The target is tubulin-specific chaperone A from Araneus ventricosus.

Here is its sequence: MTSETEITTLNRKRGNIKSQITKLANAVMDKAEHSIPKLQAQLDVVSKLQEKFELLKNDYYKITNQTEFAEVESSLDSVEDDLLN

And here is the starting antibody Fv: VH: EVQLVQSGAEVKKPGSSVKVSCKASGGSLIDYAHNWVRQAPGQGLEWMGGILLFIDIINYAQKFQGRVTITADESTSTAYMELSSLRSEDTAVYFCARESLPPGSPKEIWGQGTMVTVSS VL: QSVLTQPPSASGTPGLRVTISCSGSSSYILLFNVNWYQHLPGTAPKLLIHSNNKRPSGVPDRFSGSKSGTSASLAISGLQSEDEADYYCAAGFFLFALWVFGGGTKLTVL

A model of the two together, with the target as the first chain:
Amino acid sequence: MTSETEITTLNRKRGNIKSQITKLANAVMDKAEHSIPKLQAQLDVVSKLQEKFELLKNDYYKITNQTEFAEVESSLDSVEDDLLN
Amino acid sequence: EVQLVQSGAEVKKPGSSVKVSCKASGGSLIDYAHNWVRQAPGQGLEWMGGILLFIDIINYAQKFQGRVTITADESTSTAYMELSSLRSEDTAVYFCARESLPPGSPKEIWGQGTMVTVSS
Amino acid sequence: QSVLTQPPSASGTPGLRVTISCSGSSSYILLFNVNWYQHLPGTAPKLLIHSNNKRPSGVPDRFSGSKSGTSASLAISGLQSEDEADYYCAAGFFLFALWVFGGGTKLTVL
């Protein structure tokens, strides 16, 4: 799996979590009163979304760091090739 | 140690706009929520809006909807708040604040405040 | 009006305990984390309590927070003259990029 494919996957996951958070925010901020069971279910969703957010953030950092290393190594290799030629 | 440094005091005329900056001394903005809070003389703290860059979520307090715009520039580690159609009641100290996601101790950091005076 | 309601003022006696209440809708109090801030005009607010009942490093343990039903409370024990300040509850949720502040309580130490 390439760095481009991994970044595309992460961007899709960010879009999905944004959509889920937006839907939850709209439901929570609804002026209608909420039952205790409904609020508890929303708390459960909130907790899972917070976990997904942290995992996704960590995955993004890992891929970005790997990409940065690859770019630095490729740039150094290009300089060496120029000197030999 | 990250610090939030805000732009300097401004004097504005009614009907104009102000844009206050909030620069983080280090680190990324993308992982944090950035909030703007003001206090007018003799008034309480008012939340104006916030942004979470990583997932591109922005919310504004209803009172400021349509007049406030919050943006951020990750390349300069700077968040911005622009308030348009200024009135004398917008005279206030404007604060930026940054928070991270729990669990654990949140790293909540406040800027020093920016005085904006709107005078006719 | 603020969606979080605090008494506009409170008073306490040095060495004793005072509580400051914060009430709101069930969505704001039950679902969102409640924070408490100490504020002196001309300075940035100081975080005293986060996540309903947790103290950040450097905040004395005489400050405590609690949440029950649609109400949250800040308690200050061993009250000192320097505790005279404005106190705000706030409810917020990181993932929504959303905060709401109470109207504030002016605490006088007599």

Every structure and every change in binding that follows is a computed prediction, not a measurement.

We begin with L:phenylalanine 93 to asparagine. (L: and H: mark the antibody's light and heavy chains, each numbered sequentially; unprefixed residues are the target's.) The phenylalanine rests against Val46 and Gln50. The variant ranks about the same, so the starting design remains the running best. Asparagine only grazes Val46, which suggests that the large ring is dispensable.

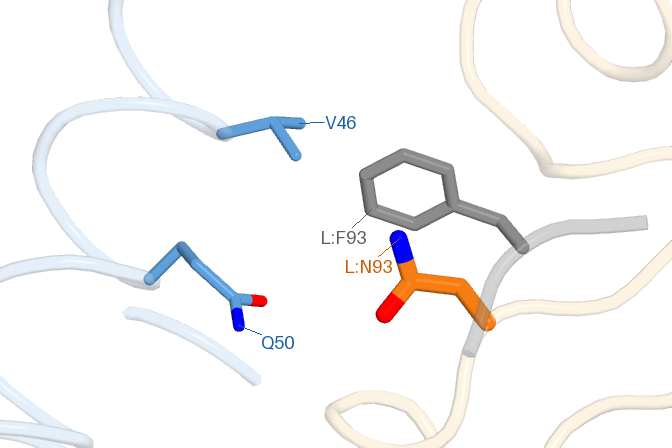
L:phenylalanine 93 to asparagine, with the old side chain gray, the new one orange, and the target's Val46 and Gln50 blue. Dashes in these pictures mark polar contacts in a single prediction; the discussion ignores those that don't recur across predictions.

Round two takes that same ring beside Val46 and Gln50 and changes L:phenylalanine 93 to histidine. This ranks better and is carried forward. Histidine keeps the Val46 contact, while L:Phe96 also reaches Val46 and L:Leu31 picks up Leu39. Perhaps a compact ring lets its neighbors settle while preserving packing that asparagine mostly gives up.

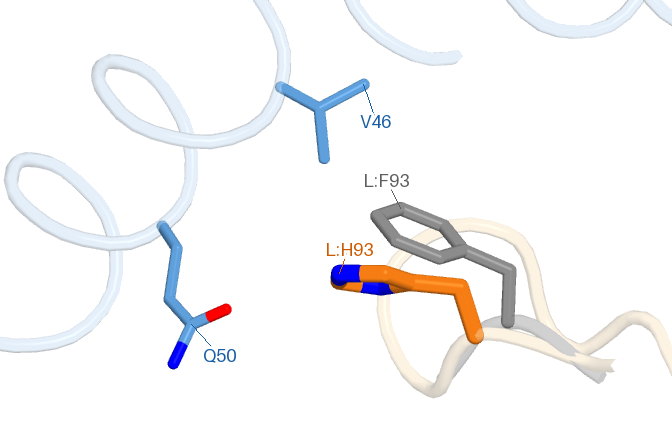
L:phenylalanine 93 to histidine, beside the target's Val46 and Gln50.

Next comes L:leucine 31 to tyrosine. The leucine sits among Val28, Leu39, Gln42 and Leu43. The calculation strongly disfavors the replacement, and leucine stays. Tyrosine touches the same residues and even adds a hydrogen bond to Gln42, but its long, polar-tipped ring probably fits this largely aliphatic patch poorly.

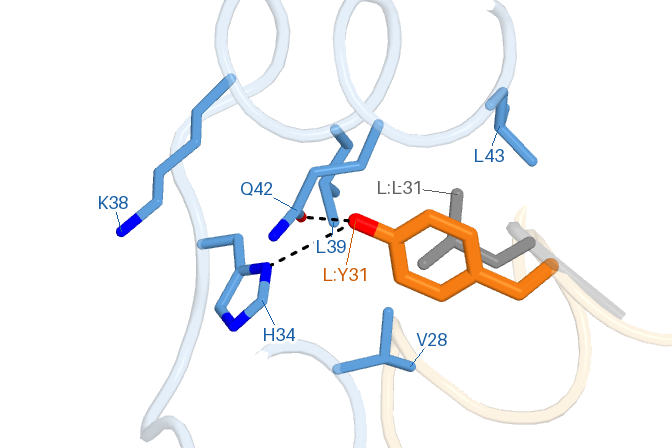
L:leucine 31 to tyrosine, among the target's Val28, Leu39, Gln42 and Leu43.

Round four changes L:tyrosine 28 to glutamine, where the tyrosine now only brushes Met29. The ranking hardly moves, and we keep the running best. Glutamine makes no lasting contact with the target, so this position seems peripheral.

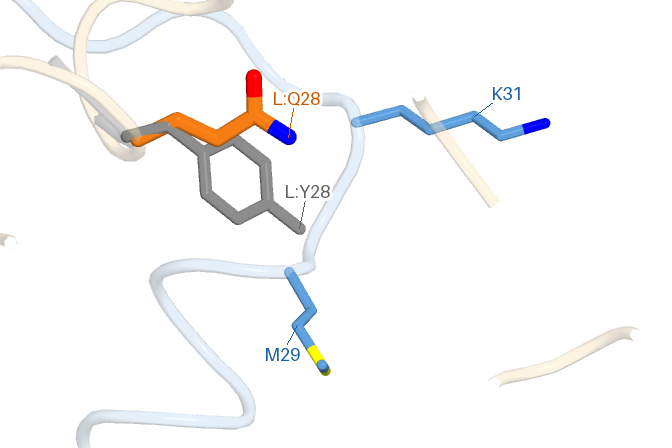
L:tyrosine 28 to glutamine, shown with the target's Met29 and Lys31.

In round five we move to the third heavy-chain binding loop, with H:leucine 101 to isoleucine. The leucine lies against Phe53 and Lys57. The replacement is computed to be neutral and is set aside. Isoleucine touches the same pair, so either branching pattern apparently serves.

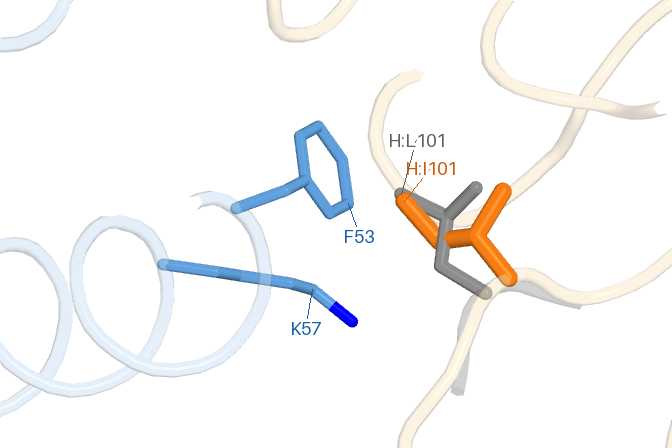
H:leucine 101 to isoleucine, next to the target's Phe53 and Lys57.

Round six is H:isoleucine 55 to phenylalanine, in the second heavy-chain loop, where the isoleucine touches Arg14 and Phe53. The calculation favors it, and it joins the running best. The ring keeps both partners and extends to Ile17, Lys18 and Ile21, with a backbone hydrogen bond to Lys18. Fuller coverage of this nonpolar surface, which includes the hydrocarbon stems of arginine and lysine, plausibly outweighs the salt bridge that H:Asp56 loses with Lys18.

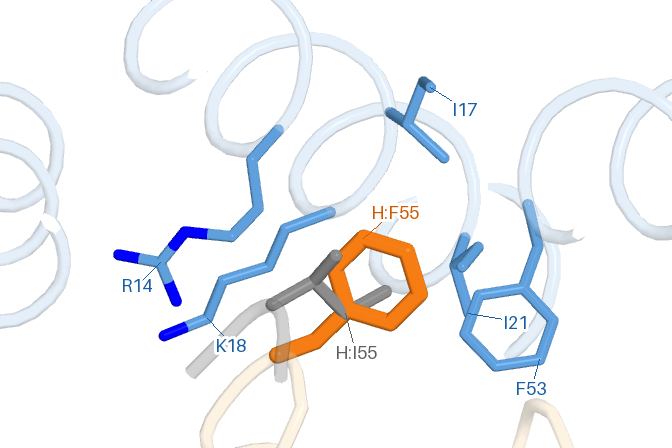
H:isoleucine 55 to phenylalanine, with the target's Arg14, Ile17, Lys18, Ile21 and Phe53.

Round seven enlarges the ring that now spans those residues, taking H:phenylalanine 55 to tryptophan. It ranks far worse, so phenylalanine stays. Tryptophan holds Arg14, Ile17 and Phe53 and reaches Leu56, but loses Ile21 and Lys18, hydrogen bond included. The likely reading is that the double ring is too large to sit the same way.

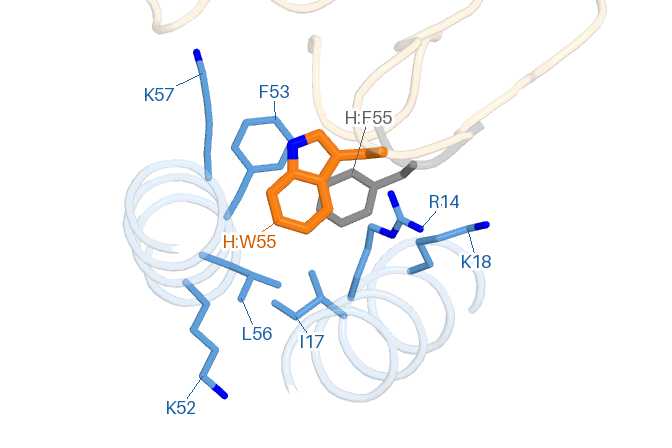
H:phenylalanine 55 to tryptophan, near the target's Arg14, Ile17, Lys18, Phe53 and Leu56.

Round eight combines L:leucine 30 to tyrosine, L:phenylalanine 32 to tryptophan and L:leucine 95 to arginine. Beforehand, L:Leu30 skims Ile36, Leu39 and Leu43, L:Phe32 leans on Val28, and L:Leu95 nestles among Ile21, Leu49, Gln50 and Phe53. The set is computed to be highly unfavorable and is dropped. The antibody shifts on the target, with L:Tyr30 on Ile36 and L:Trp32 on Val28 and Leu43. L:Arg95 meets Gln50 and Glu51, leaving the leucine's hydrophobic partners behind. A charge in that greasy spot is a natural suspect, though we cannot separate it from the added bulk elsewhere.

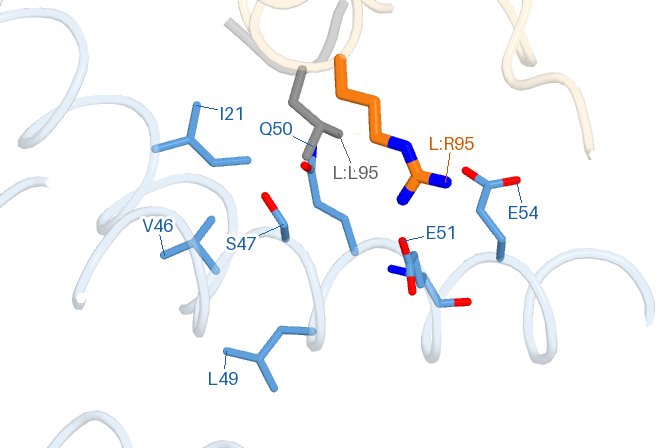
L:leucine 95 to arginine, with the target's Ile21, Leu49, Gln50 and Glu51.

In round nine the replacement is H:phenylalanine 54 to methionine. This phenylalanine contacts Arg14, Phe53, Leu56, Lys57 and Tyr60, and makes a backbone hydrogen bond to Arg14. The variant ranks much worse and is discarded. Methionine retains Phe53, Leu56 and Lys57 but lets go of Arg14 and Tyr60. A broad, rigid ring seems necessary to span the whole site.

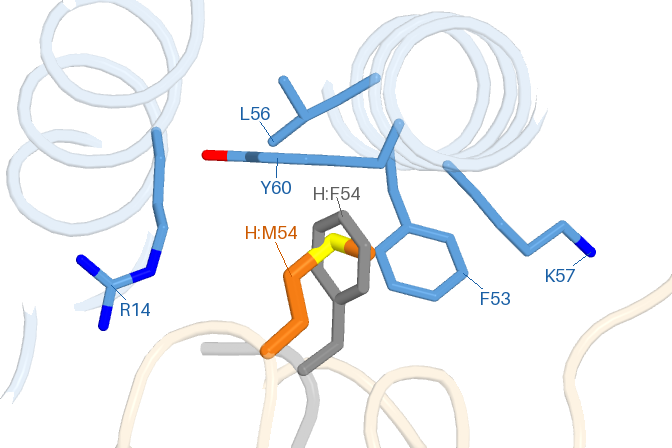
H:phenylalanine 54 to methionine, amid the target's Arg14, Phe53, Leu56, Lys57 and Tyr60.

Round ten changes H:aspartate 56 to phenylalanine. At this point the aspartate offers a backbone hydrogen bond to Lys18. The calculation is essentially indifferent, and aspartate remains. The bond survives, as a backbone interaction can, and the ring lies against Glu73, a charged partner that probably offers it little.

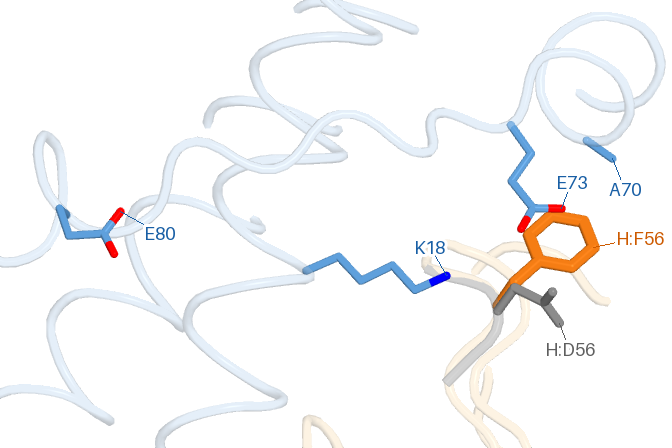
H:aspartate 56 to phenylalanine, with the target's Lys18 and Glu73.

Round eleven visits the first heavy-chain loop with H:aspartate 31 to glutamate. The aspartate touches Lys57 and hydrogen-bonds to Tyr61. The result ranks about level with the running best, which stands. Glutamate stays against Lys57 and exchanges the Tyr61 bond for a salt bridge to that lysine, apparently an even trade.

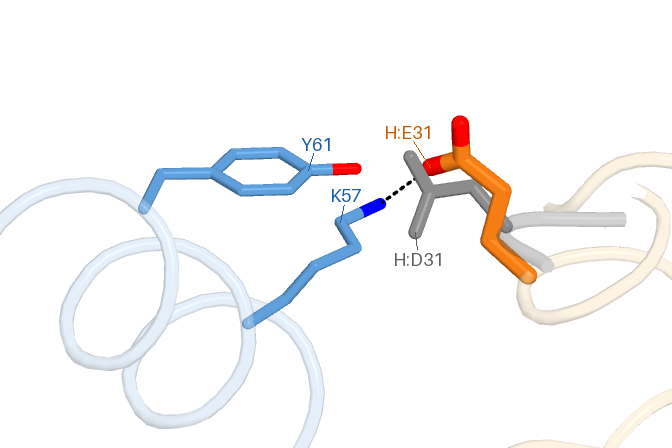
H:aspartate 31 to glutamate, beside the target's Lys57 and Tyr61.

Starting from the same contacts with Lys57 and Tyr61, round twelve takes H:aspartate 31 to threonine. This too is computed to be neutral and is not kept. Threonine simply rests on Lys57, suggesting that neither the negative charge nor the hydrogen bond matters much here.

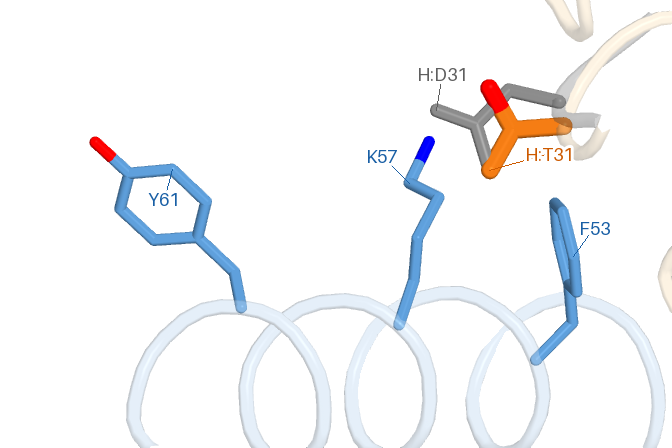
H:aspartate 31 to threonine, near the target's Phe53, Lys57 and Tyr61.

Round thirteen brings together H:phenylalanine 55 to leucine, H:leucine 101 to isoleucine and L:leucine 30 to isoleucine. Going in, H:Phe55 covers Arg14, Ile17, Lys18, Ile21 and Phe53, H:Leu101 touches Gln50 and Phe53, and L:Leu30 grazes Ile36, Leu39 and Leu43. The combination ranks about the same, leaving the running best in place. H:Leu55 keeps only Phe53, H:Ile101 meets Phe53 and Lys57, and L:Ile30 settles on Leu39. Meanwhile H:Asp56 regains its salt bridge, and H:Pro102 engages Glu54 and Lys57. Those gains may offset the missing ring.

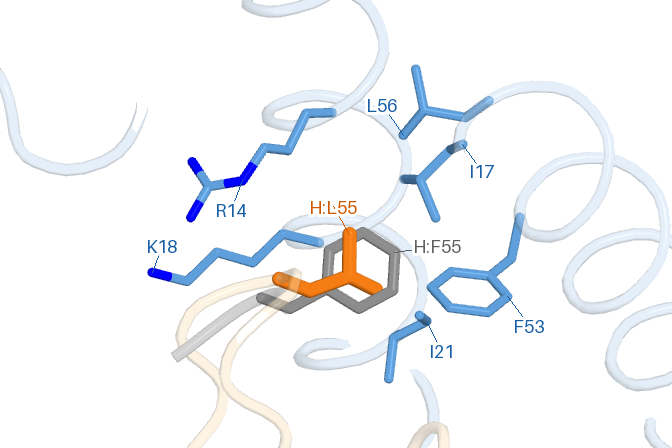
H:phenylalanine 55 to leucine, with the target's Arg14, Ile17, Lys18, Ile21 and Phe53.

Round fourteen joins H:phenylalanine 54 to leucine with L:serine 27 to tyrosine and L:tyrosine 28 to histidine. H:Phe54 fills its site between Arg14 and Tyr60, while L:Ser27 lightly touches Val28, His34 and Leu39, and L:Tyr28 brushes Met29. The calculation heavily disfavors the set, and none of it is kept. L:Tyr27 packs more closely and hydrogen-bonds to His34 and Gln42, and L:His28 finds no steady partner. H:Leu54 keeps the backbone bond but packs against only Phe53 and Tyr60. Given the methionine result, losing this ring is the likeliest cause, although the round does not isolate it.

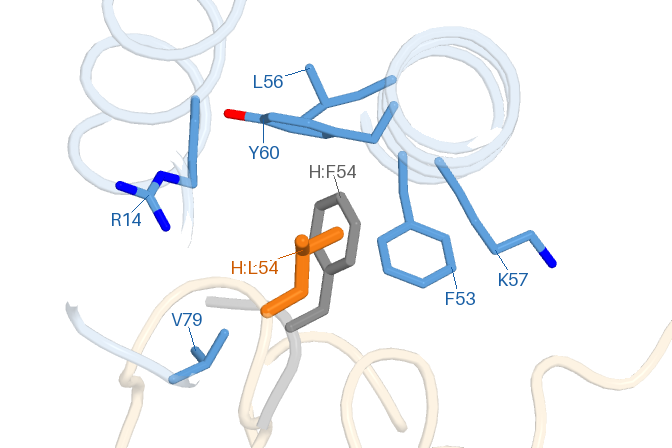
H:phenylalanine 54 to leucine, amid the target's Arg14, Phe53, Leu56, Lys57 and Tyr60.

Round fifteen combines L:tyrosine 28 to isoleucine, L:leucine 31 to isoleucine and L:leucine 98 to tyrosine. L:Tyr28 grazes Met29, L:Leu98 presses against it, and L:Leu31 sits among Val28, Leu39, Gln42 and Leu43. The set is computed to be favorable and becomes the running best. L:Ile28 has no stable contact, L:Ile31 and L:Tyr98 keep their predecessors' partners, and L:Leu30 closes on Leu39. These small differences do not really explain the gain, and no single replacement can claim it.

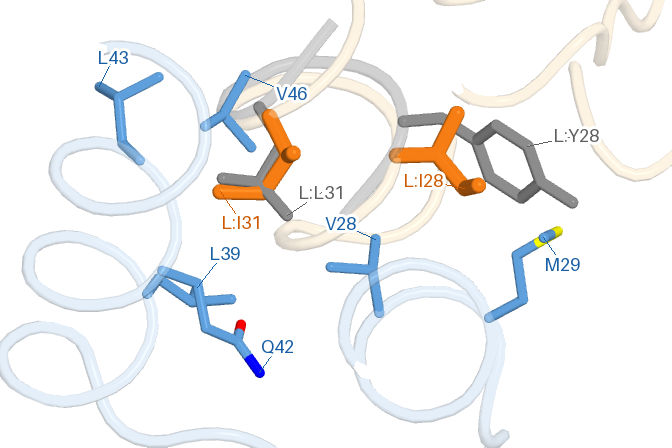
L:leucine 31 to isoleucine and L:tyrosine 28 to isoleucine, with the target's Val28, Met29, Leu39, Gln42 and Leu43.

That gives us the best design overall, carrying H:Phe55, L:Ile28, L:Ile31, L:His93 and L:Tyr98. It ranks far better than the start, and its interface is predicted with confidence.

Here is its sequence: VH: EVQLVQSGAEVKKPGSSVKVSCKASGGSLIDYAHNWVRQAPGQGLEWMGGILLFFDIINYAQKFQGRVTITADESTSTAYMELSSLRSEDTAVYFCARESLPPGSPKEIWGQGTMVTVSS VL: QSVLTQPPSASGTPGLRVTISCSGSSSIILIFNVNWYQHLPGTAPKLLIHSNNKRPSGVPDRFSGSKSGTSASLAISGLQSEDEADYYCAAGHFLFAYWVFGGGTKLTVL

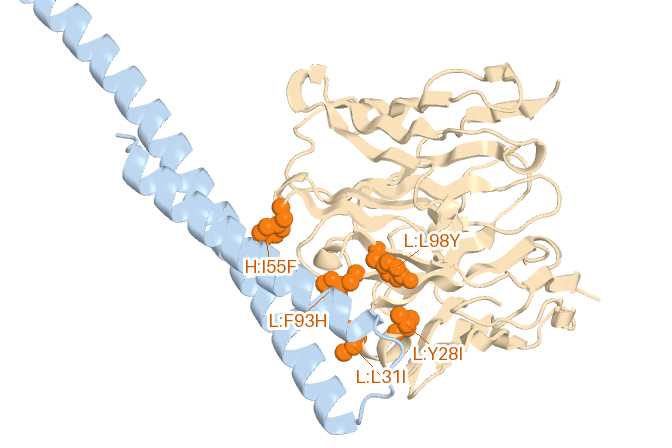
The whole final complex, with the target pale blue, the binder pale orange, and side chains that differ from the start as orange spheres.

So what does this target want? The predictions favor closely fitted nonpolar side chains along its helices. On the heavy chain, that means H:Phe54 reaching from Arg14 to Tyr60, and H:Phe55 covering Ile17, Ile21 and Phe53, although leucine is tolerated at H:55 alongside other replacements. Either leucine or isoleucine serves at H:101, against Phe53.

On the light chain, the favored design places a branched aliphatic residue at L:31, among Val28, Leu39 and Leu43, and histidine at L:93, which in the final model touches Val46 and hydrogen-bonds to Gln50. It also keeps hydrophobic L:Leu95 and L:Phe96 around Ile21 and sets L:Tyr98 on Met29, though none of these is tested alone.

The predictions argue against giving up the ring at H:54, against tryptophan at H:55 or tyrosine at L:31, and, less certainly, against a charge at L:95. They are indifferent to the single replacements tried at H:31, H:56 and L:28. On this surface, they appear to reward fit more than extra bulk or an added polar bond.